# Design review: a minibinder for the Klebsiella ribitol operon repressor

The target was the ribitol operon repressor from Klebsiella. Its binding site was a largely hydrophobic surface of helices, strands and loops, bordered by charged residues.

Target sequence: MTQVGKMKKITIYDLAELSGVSASAVSAILNGNWKKRRISAKLAEKVTRIAEEQGYAINRQASMLRSKKSHVIGMIIPKYDNRYFGSIAERFEEMARERGLLPIITCTRRRPELEIEAVKAMLSWQVDWVVATGATNPDKISALCQQAGVPTVNLDLPGSLAVGDFG

Starting binder, 63 residues: SFEEEVMEEIIELYLEFVFEPVELYENYDAEEYAKLFKELRKKVRKQIKEVLKKAKEEEEEEQ

Everything said here about structures and binding came from computational prediction, with nothing measured.

At the start, the binder's first helix lay along target Tyr84, Ile88, Arg91, Phe92 and Met95 and reached Trp129. Its second helix met target Tyr13, Val153, Asp156 and Leu161. Each round applied one or more swaps to the baseline, the best design up to that point.

## Both helices and the connecting loop

Round 1 introduced Y14S/L36F, and the binder was predicted to hold the target about as before. Binder Ser14 kept the tyrosine's contact with target Leu155 but lost Ile88 and Asp156, including a backbone hydrogen bond to the latter. Binder Phe36 stayed against target Tyr13 and added a backbone hydrogen bond. These effects may have offset each other, and the starting design remained the baseline.

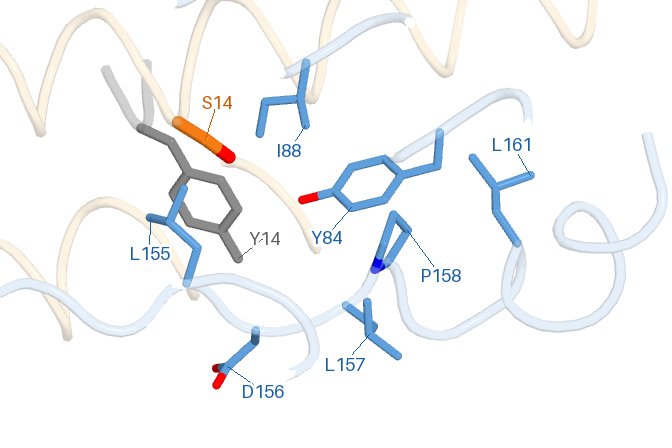
Y14S, with the old side chain gray, the new one orange, and target residues including Ile88, Leu155 and Asp156 blue. Here and below, any dashes link polar atoms that lie close in one sampled model; the text goes by what most predictions agree on, which may be fewer bonds.

What I11D/Y25N/A30L did in round 2 was weaken predicted binding greatly. Binder Ile11 had nestled among target Tyr84, Ser87, Ile88 and Arg91, while binder Tyr25 and Ala30 had met target Lys69 and Gly149. The variant could not be placed reliably. Burying a carboxylate at position 11 was a plausible cost, though that swap was not tested alone.

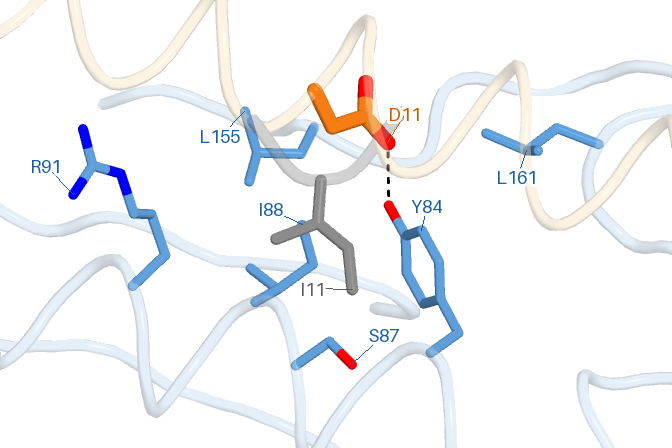
I11D beside target Tyr84, Ser87, Ile88 and Arg91.

For E20Y in round 3, the prediction was essentially no change in affinity. Binder Glu20 had only grazed target Tyr13, whereas the tyrosine rested against target Ile12 and Ser27. The binder shifted, its Tyr33 gaining target Trp129 and its Tyr25 losing target Lys69. The swap was not kept.

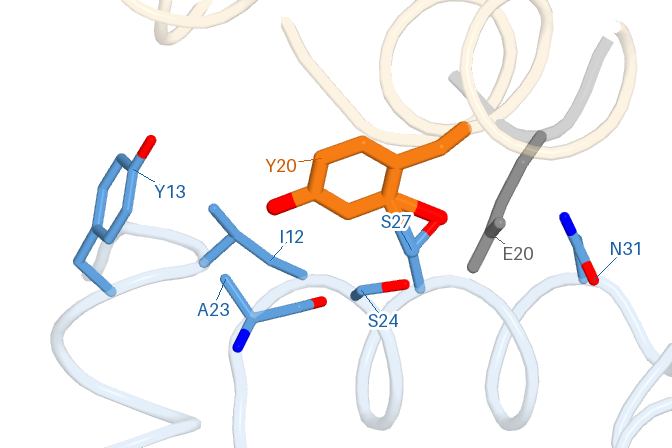
E20Y near target Ile12, Tyr13 and Ser27.

With E16R/E20N/Y28E in round 4, the binder was predicted to hold far more loosely. Binder Glu16 and Glu20 had been marginal to the interface, but loop residue Tyr28 had leaned on target Ile12 and hydrogen-bonded to its backbone. Losing that ring may have mattered, although no dependable structure emerged to show it.

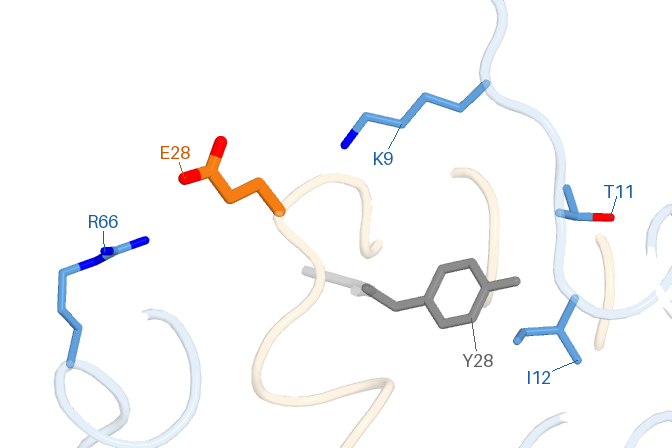
Y28E, overlaid on the earlier design's pose, near target Lys9, Thr11 and Ile12.

## The surface around target Tyr84 and Ile88

The effect of I11K/Y25F/L36F in round 5 was to weaken computed binding. The replaced residues had met the target's Ile88 patch, Lys69 and Tyr13, respectively, and their new contacts were uncertain. Since L36F had been tolerated alongside Y14S, suspicion fell on the charge at binder position 11 or the lost hydroxyl at 25.

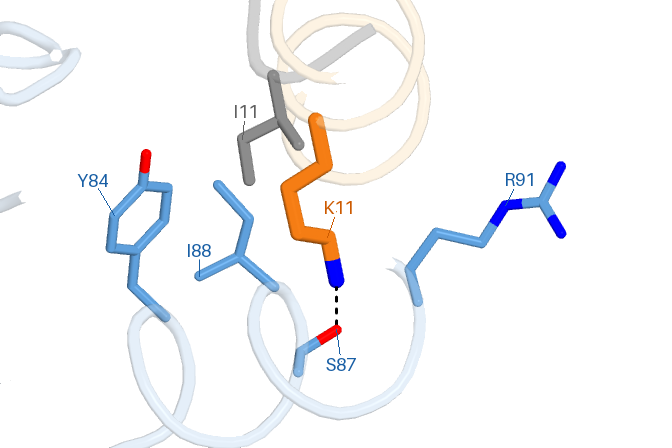
I11K among target Tyr84, Ser87, Ile88 and Arg91.

Round 6 tried Y14V/L15A/R45W, with a predicted loss of affinity and no trustworthy placement. Binder Tyr14 had covered target Ile88 and Leu155, binder Leu15 had fitted against target Ile88, Arg91, Phe92 and Met95, and binder Arg45 had paired with target Asp156. Either the smaller side chains or the removal of that salt bridge could have been responsible.

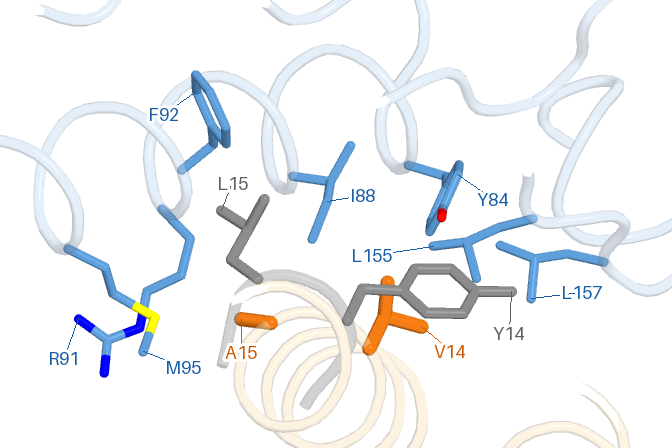
Y14V/L15A facing target Ile88, Phe92, Met95 and Leu155.

Once E4D/Y14N was made in round 7, the binder was predicted to grip more tightly. Binder Asp4 formed a salt bridge with target Arg83, where the glutamate had lacked a lasting partner. Binder Asn14 gave up target Ile88 and Asp156, kept Leu155 and hydrogen-bonded to Tyr84. Either new polar link could explain the gain, and the pair entered the baseline.

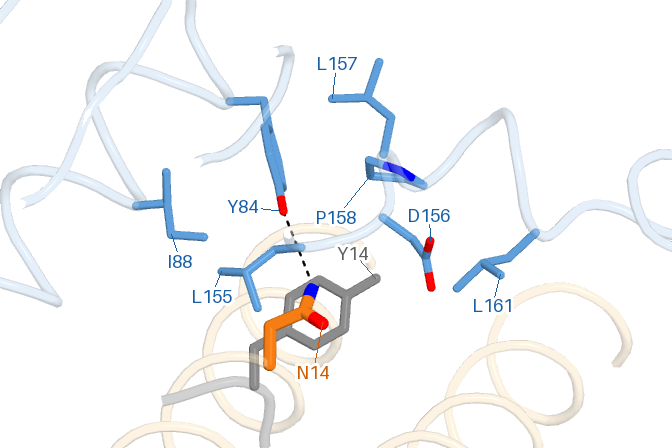
Y14N near target Tyr84, Leu155 and Asp156.

What D4E/I11L/E20F did in round 8 was reduce predicted affinity. Binder Glu4 retained the bridge to target Arg83, but binder Leu11 lost target Tyr84, and binder Phe20 found no stable partner. The pose moved, separating binder Glu23 from target Arg99 and binder Leu24 from target Ile12 and Tyr13. Leucine's different branching may have fitted less well, but no swap was isolated.

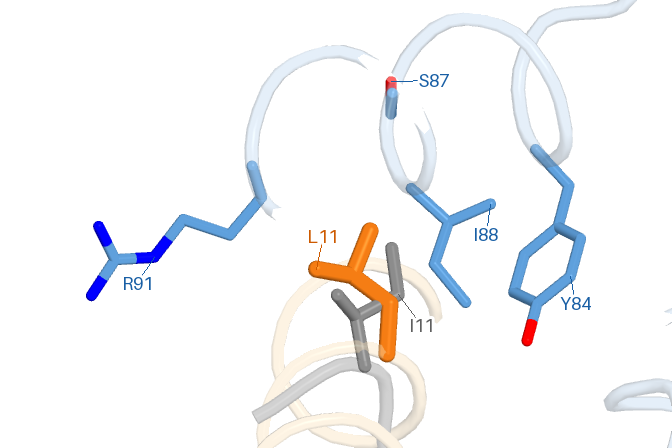
I11L alongside target Tyr84, Ser87, Ile88 and Arg91.

For I11V/L15D in round 9, the computed outcome was a large loss of affinity. The variant's position on the target was unresolved. Valine only trimmed binder residue 11, whereas aspartate put a charge where binder Leu15 had met target Ile88, Phe92 and Met95, making it the likelier cause.

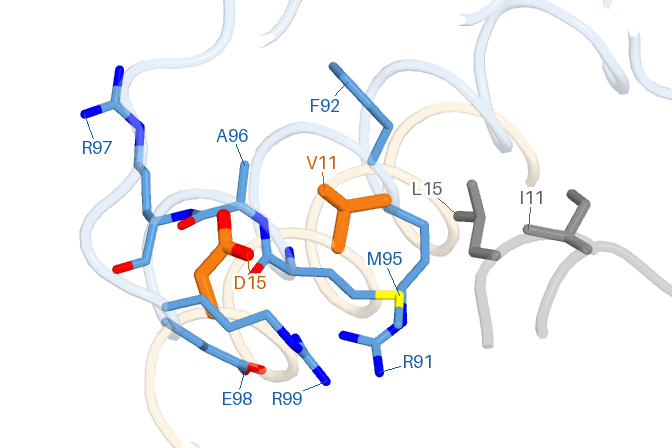
I11V/L15D, overlaid on the earlier design's pose, with target Arg91, Phe92 and Met95.

## The flanks at target Pro158 and Trp129

With I10M/E20Q in round 10, the binder was expected to attach more loosely. Binder Met10 touched target Pro158 as isoleucine had, while binder Gln20 lost faint contacts with target Tyr13 and Ala23. Elsewhere, binder Phe17 came away from target Val153 and Leu155, suggesting an indirect cost in hydrophobic packing.

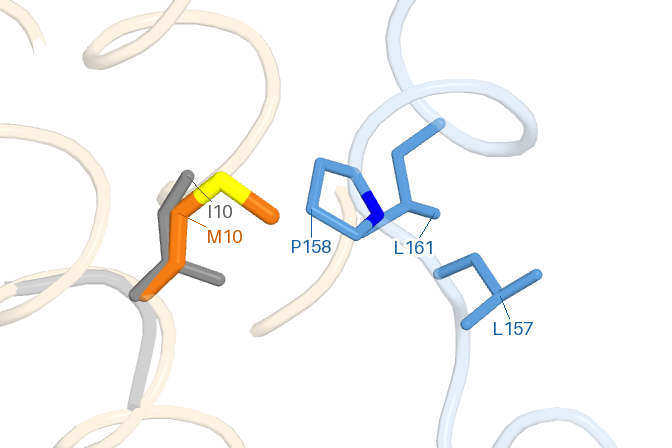
I10M beside target Leu157, Pro158 and Leu161.

The effect of V22M in round 11 was to strengthen predicted binding. Binder Val22 had met target Trp129, and methionine kept that contact while reaching target Leu101. Its longer, flexible side chain probably filled this nonpolar patch more completely. The binder's second helix also gained contacts with target Leu161 and Ala162. V22M joined E4D/Y14N in the baseline.

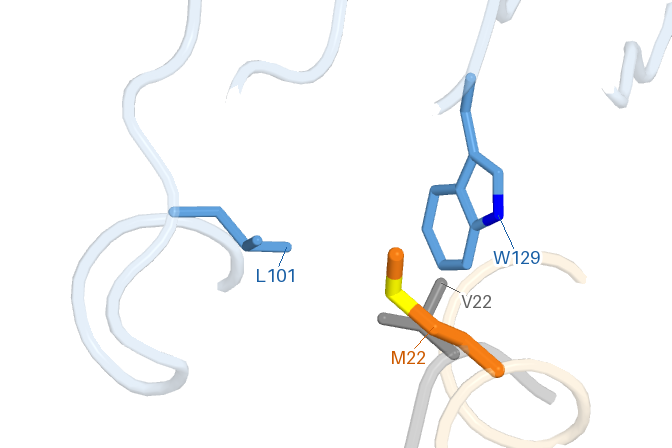
V22M next to target Leu101 and Trp129.

## The target's helical face from Arg83 to Arg99

Round 12 tested E3Y/V6T/M7V, with a predicted drop in affinity. Binder Met7 had lain against target Arg83 and Tyr84, but valine scarcely reached Tyr84, and the pose changed. Neither binder Tyr3 nor Thr6 engaged the target consistently, so the shortening at position 7 was the most evident suspect.

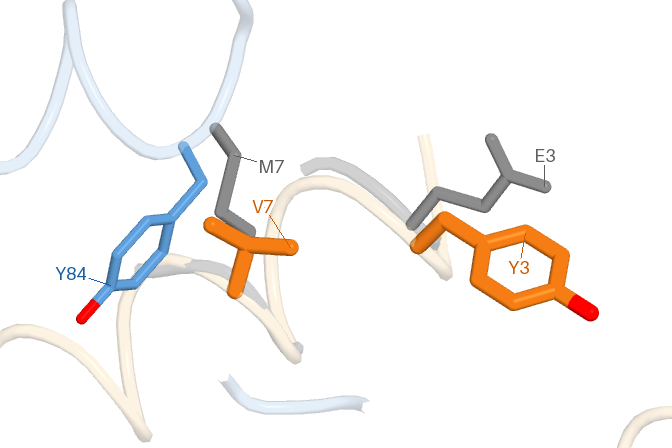
M7V/E3Y near target Tyr84, with the old binder superimposed on the new pose.

Once F19M was made in round 13, the modelled binder held much more loosely. Binder Met19 touched the same target residues as phenylalanine had: Ile73, Phe92, Met95, Ala96 and Arg99. Binder Lys49 lost target Leu161, but the contacts hardly explained so large a drop. The pocket may need the breadth and rigidity of an aromatic ring.

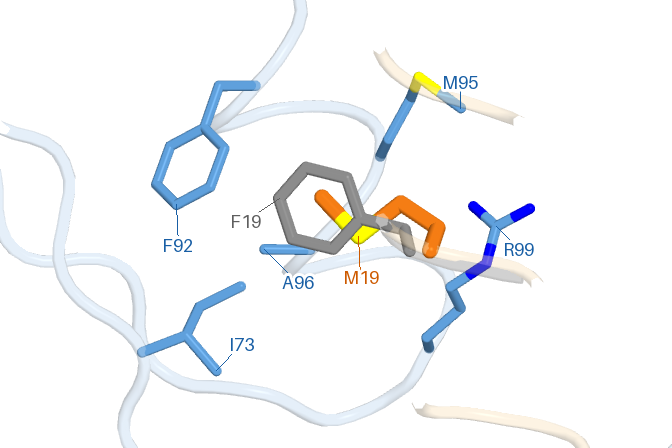
F19M among target Ile73, Phe92, Met95 and Arg99, with the old binder superimposed on the new pose.

What L15F/R45Q/K56E did in round 14 was weaken predicted binding severely, leaving no credible bound arrangement. Phenylalanine may have crowded binder Leu15's space beside target Phe92, and glutamine could not reproduce binder Arg45's salt bridge to target Asp156. Binder Lys56 had made no persistent contact. As in round 6, the effects at positions 15 and 45 were inseparable.

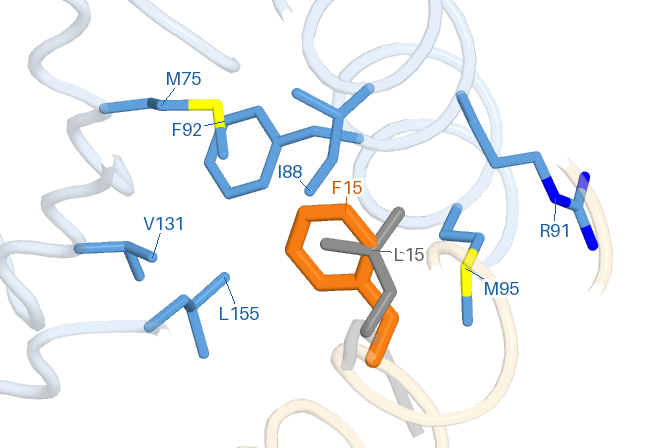
L15F, overlaid on the earlier design's pose, amid target Ile88, Arg91, Phe92 and Met95.

## The rim of the interface

For E3D in round 15, the prediction was a loss of affinity. Binder residue 3 exchanged a glancing contact with target Phe166 for one with Arg83, and binder Phe2 gained a backbone hydrogen bond to that arginine. These contacts did not explain the loss, though aspartate's lower helix propensity might have contributed.

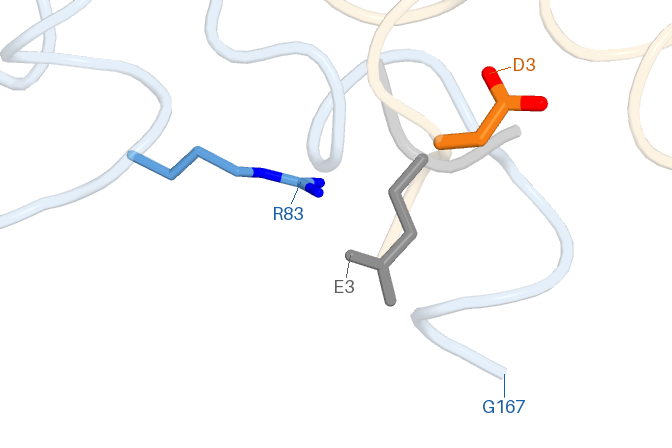
E3D near target Arg83 and Gly167.

With E20S in round 16, the binder was predicted to hold less tightly. Neither side chain had a steady partner on the target, so the contacts offered no reason. A simple need for negative charge seemed unlikely, because tyrosine had been tolerated here in the starting design.

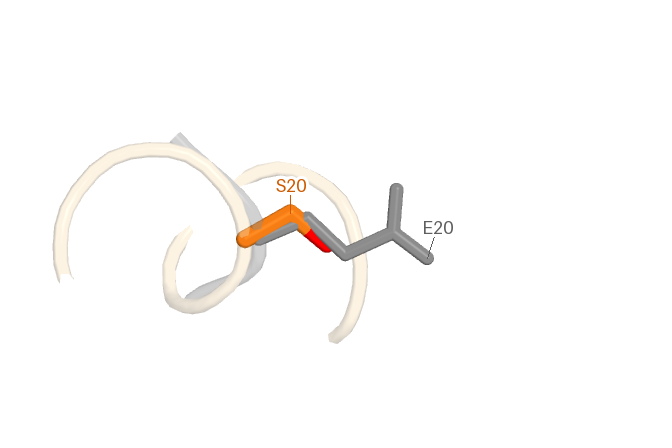
E20S, with no target residue close enough to draw.

## The target's strands and neighboring helices

The effect of D4L/I10T/V18W in round 17 was to weaken computed binding sharply. Binder Leu4 lost the salt bridge to target Arg83, and binder Thr10 only brushed target Pro158. Binder Trp18 kept target Trp129 and Val153 but lost Val131 and Leu155. The binder moved, losing its Asn14 hydrogen bond and Phe17 packing. Tryptophan's bulk may have displaced the helix, though any of the swaps could have contributed.

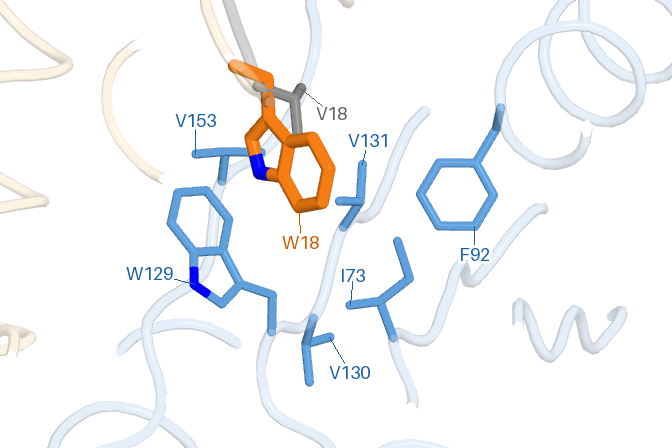
V18W by target Trp129, Val131 and Val153, with the old binder superimposed on the new pose.

Round 18 tried I11V/P21A/K56R, with a predicted gain of affinity. Binder Val11 preserved isoleucine's contacts, and binder Arg56, like the lysine, had no lasting partner. Unlike proline, binder Ala21 settled against target Trp129. In the shifted pose, binder Tyr25 gained target Trp129 and Pro151, while binder Glu23 lost its bridge to target Arg99. Removing a proline may have regularized the helix, but the credit could not be divided. All three swaps entered the baseline.

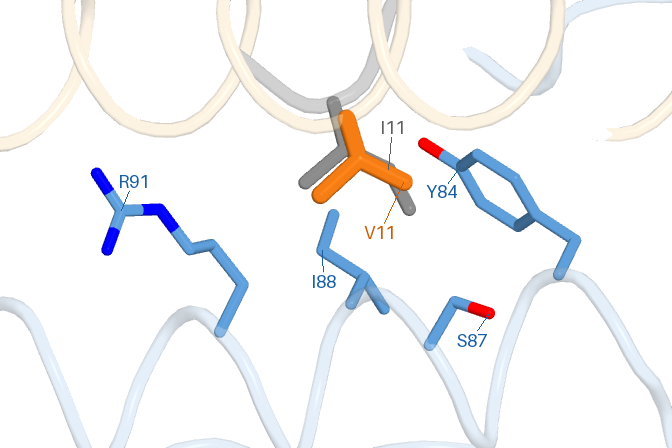
I11V among target Tyr84, Ser87, Ile88 and Arg91, with the old binder superimposed on the new pose.

With E16N/L24V in round 19, the binder was predicted to bind much as before. Binder residue 16 still skimmed target Met95, and binder residue 24 remained without a steady contact. Binder Met22 lost target Leu101 at little apparent cost, a caution against crediting that contact alone in round 11. The baseline stood.

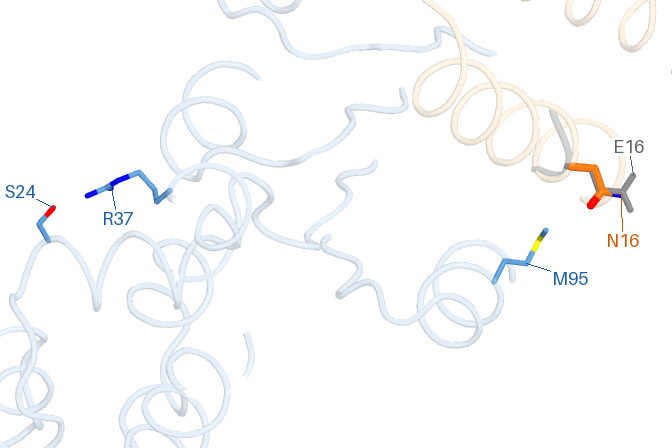
E16N near target Ser24, Arg37 and Met95.

## The interface as a whole

The best design came from round 18 and carried E4D/I11V/Y14N/P21A/V22M/K56R. It was predicted to bind far better than the start, with a confidently modelled interface.

Final binder sequence: SFEDEVMEEIVELNLEFVFEAMELYENYDAEEYAKLFKELRKKVRKQIKEVLKKAREEEEEEQ

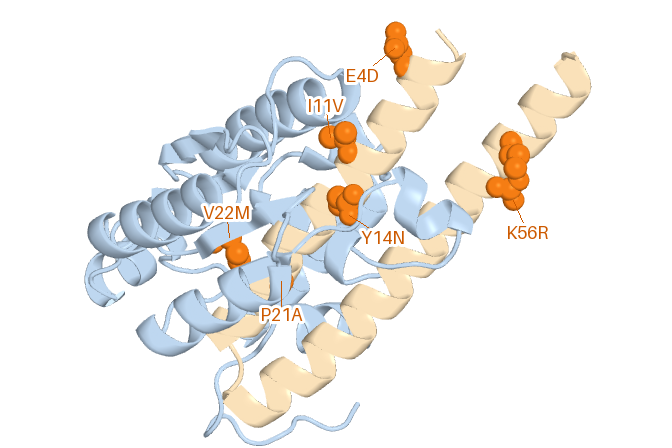
The final complex, with the target pale blue, the binder pale orange and side chains changed from the start as orange spheres.

The predictions favored a closely fitted hydrophobic face on the binder's first helix. The clearest single-swap evidence supported aromatic Phe19 against target Ile73, Phe92 and Met95, and long, nonpolar Met22 against target Leu101 and Trp129. Combined swaps suggested methionine at binder position 7, isoleucine at 10, isoleucine or valine at 11, leucine at 15, compact valine at 18 and helix-friendly alanine at 21.

Around that core, the favored design matched polar groups: binder Asp4, Glu12, Asn14 and Arg45 paired with target Arg83, Arg91, Tyr84 and Asp156, respectively, although none was tested alone.

The predictions argued against replacing the ring at binder position 19 and, less directly, against charges at 11 or 15 and bulky aromatics at 15 or 18. They also disfavored aspartate at 3 and serine at 20, so even positions with little target contact could not be changed freely.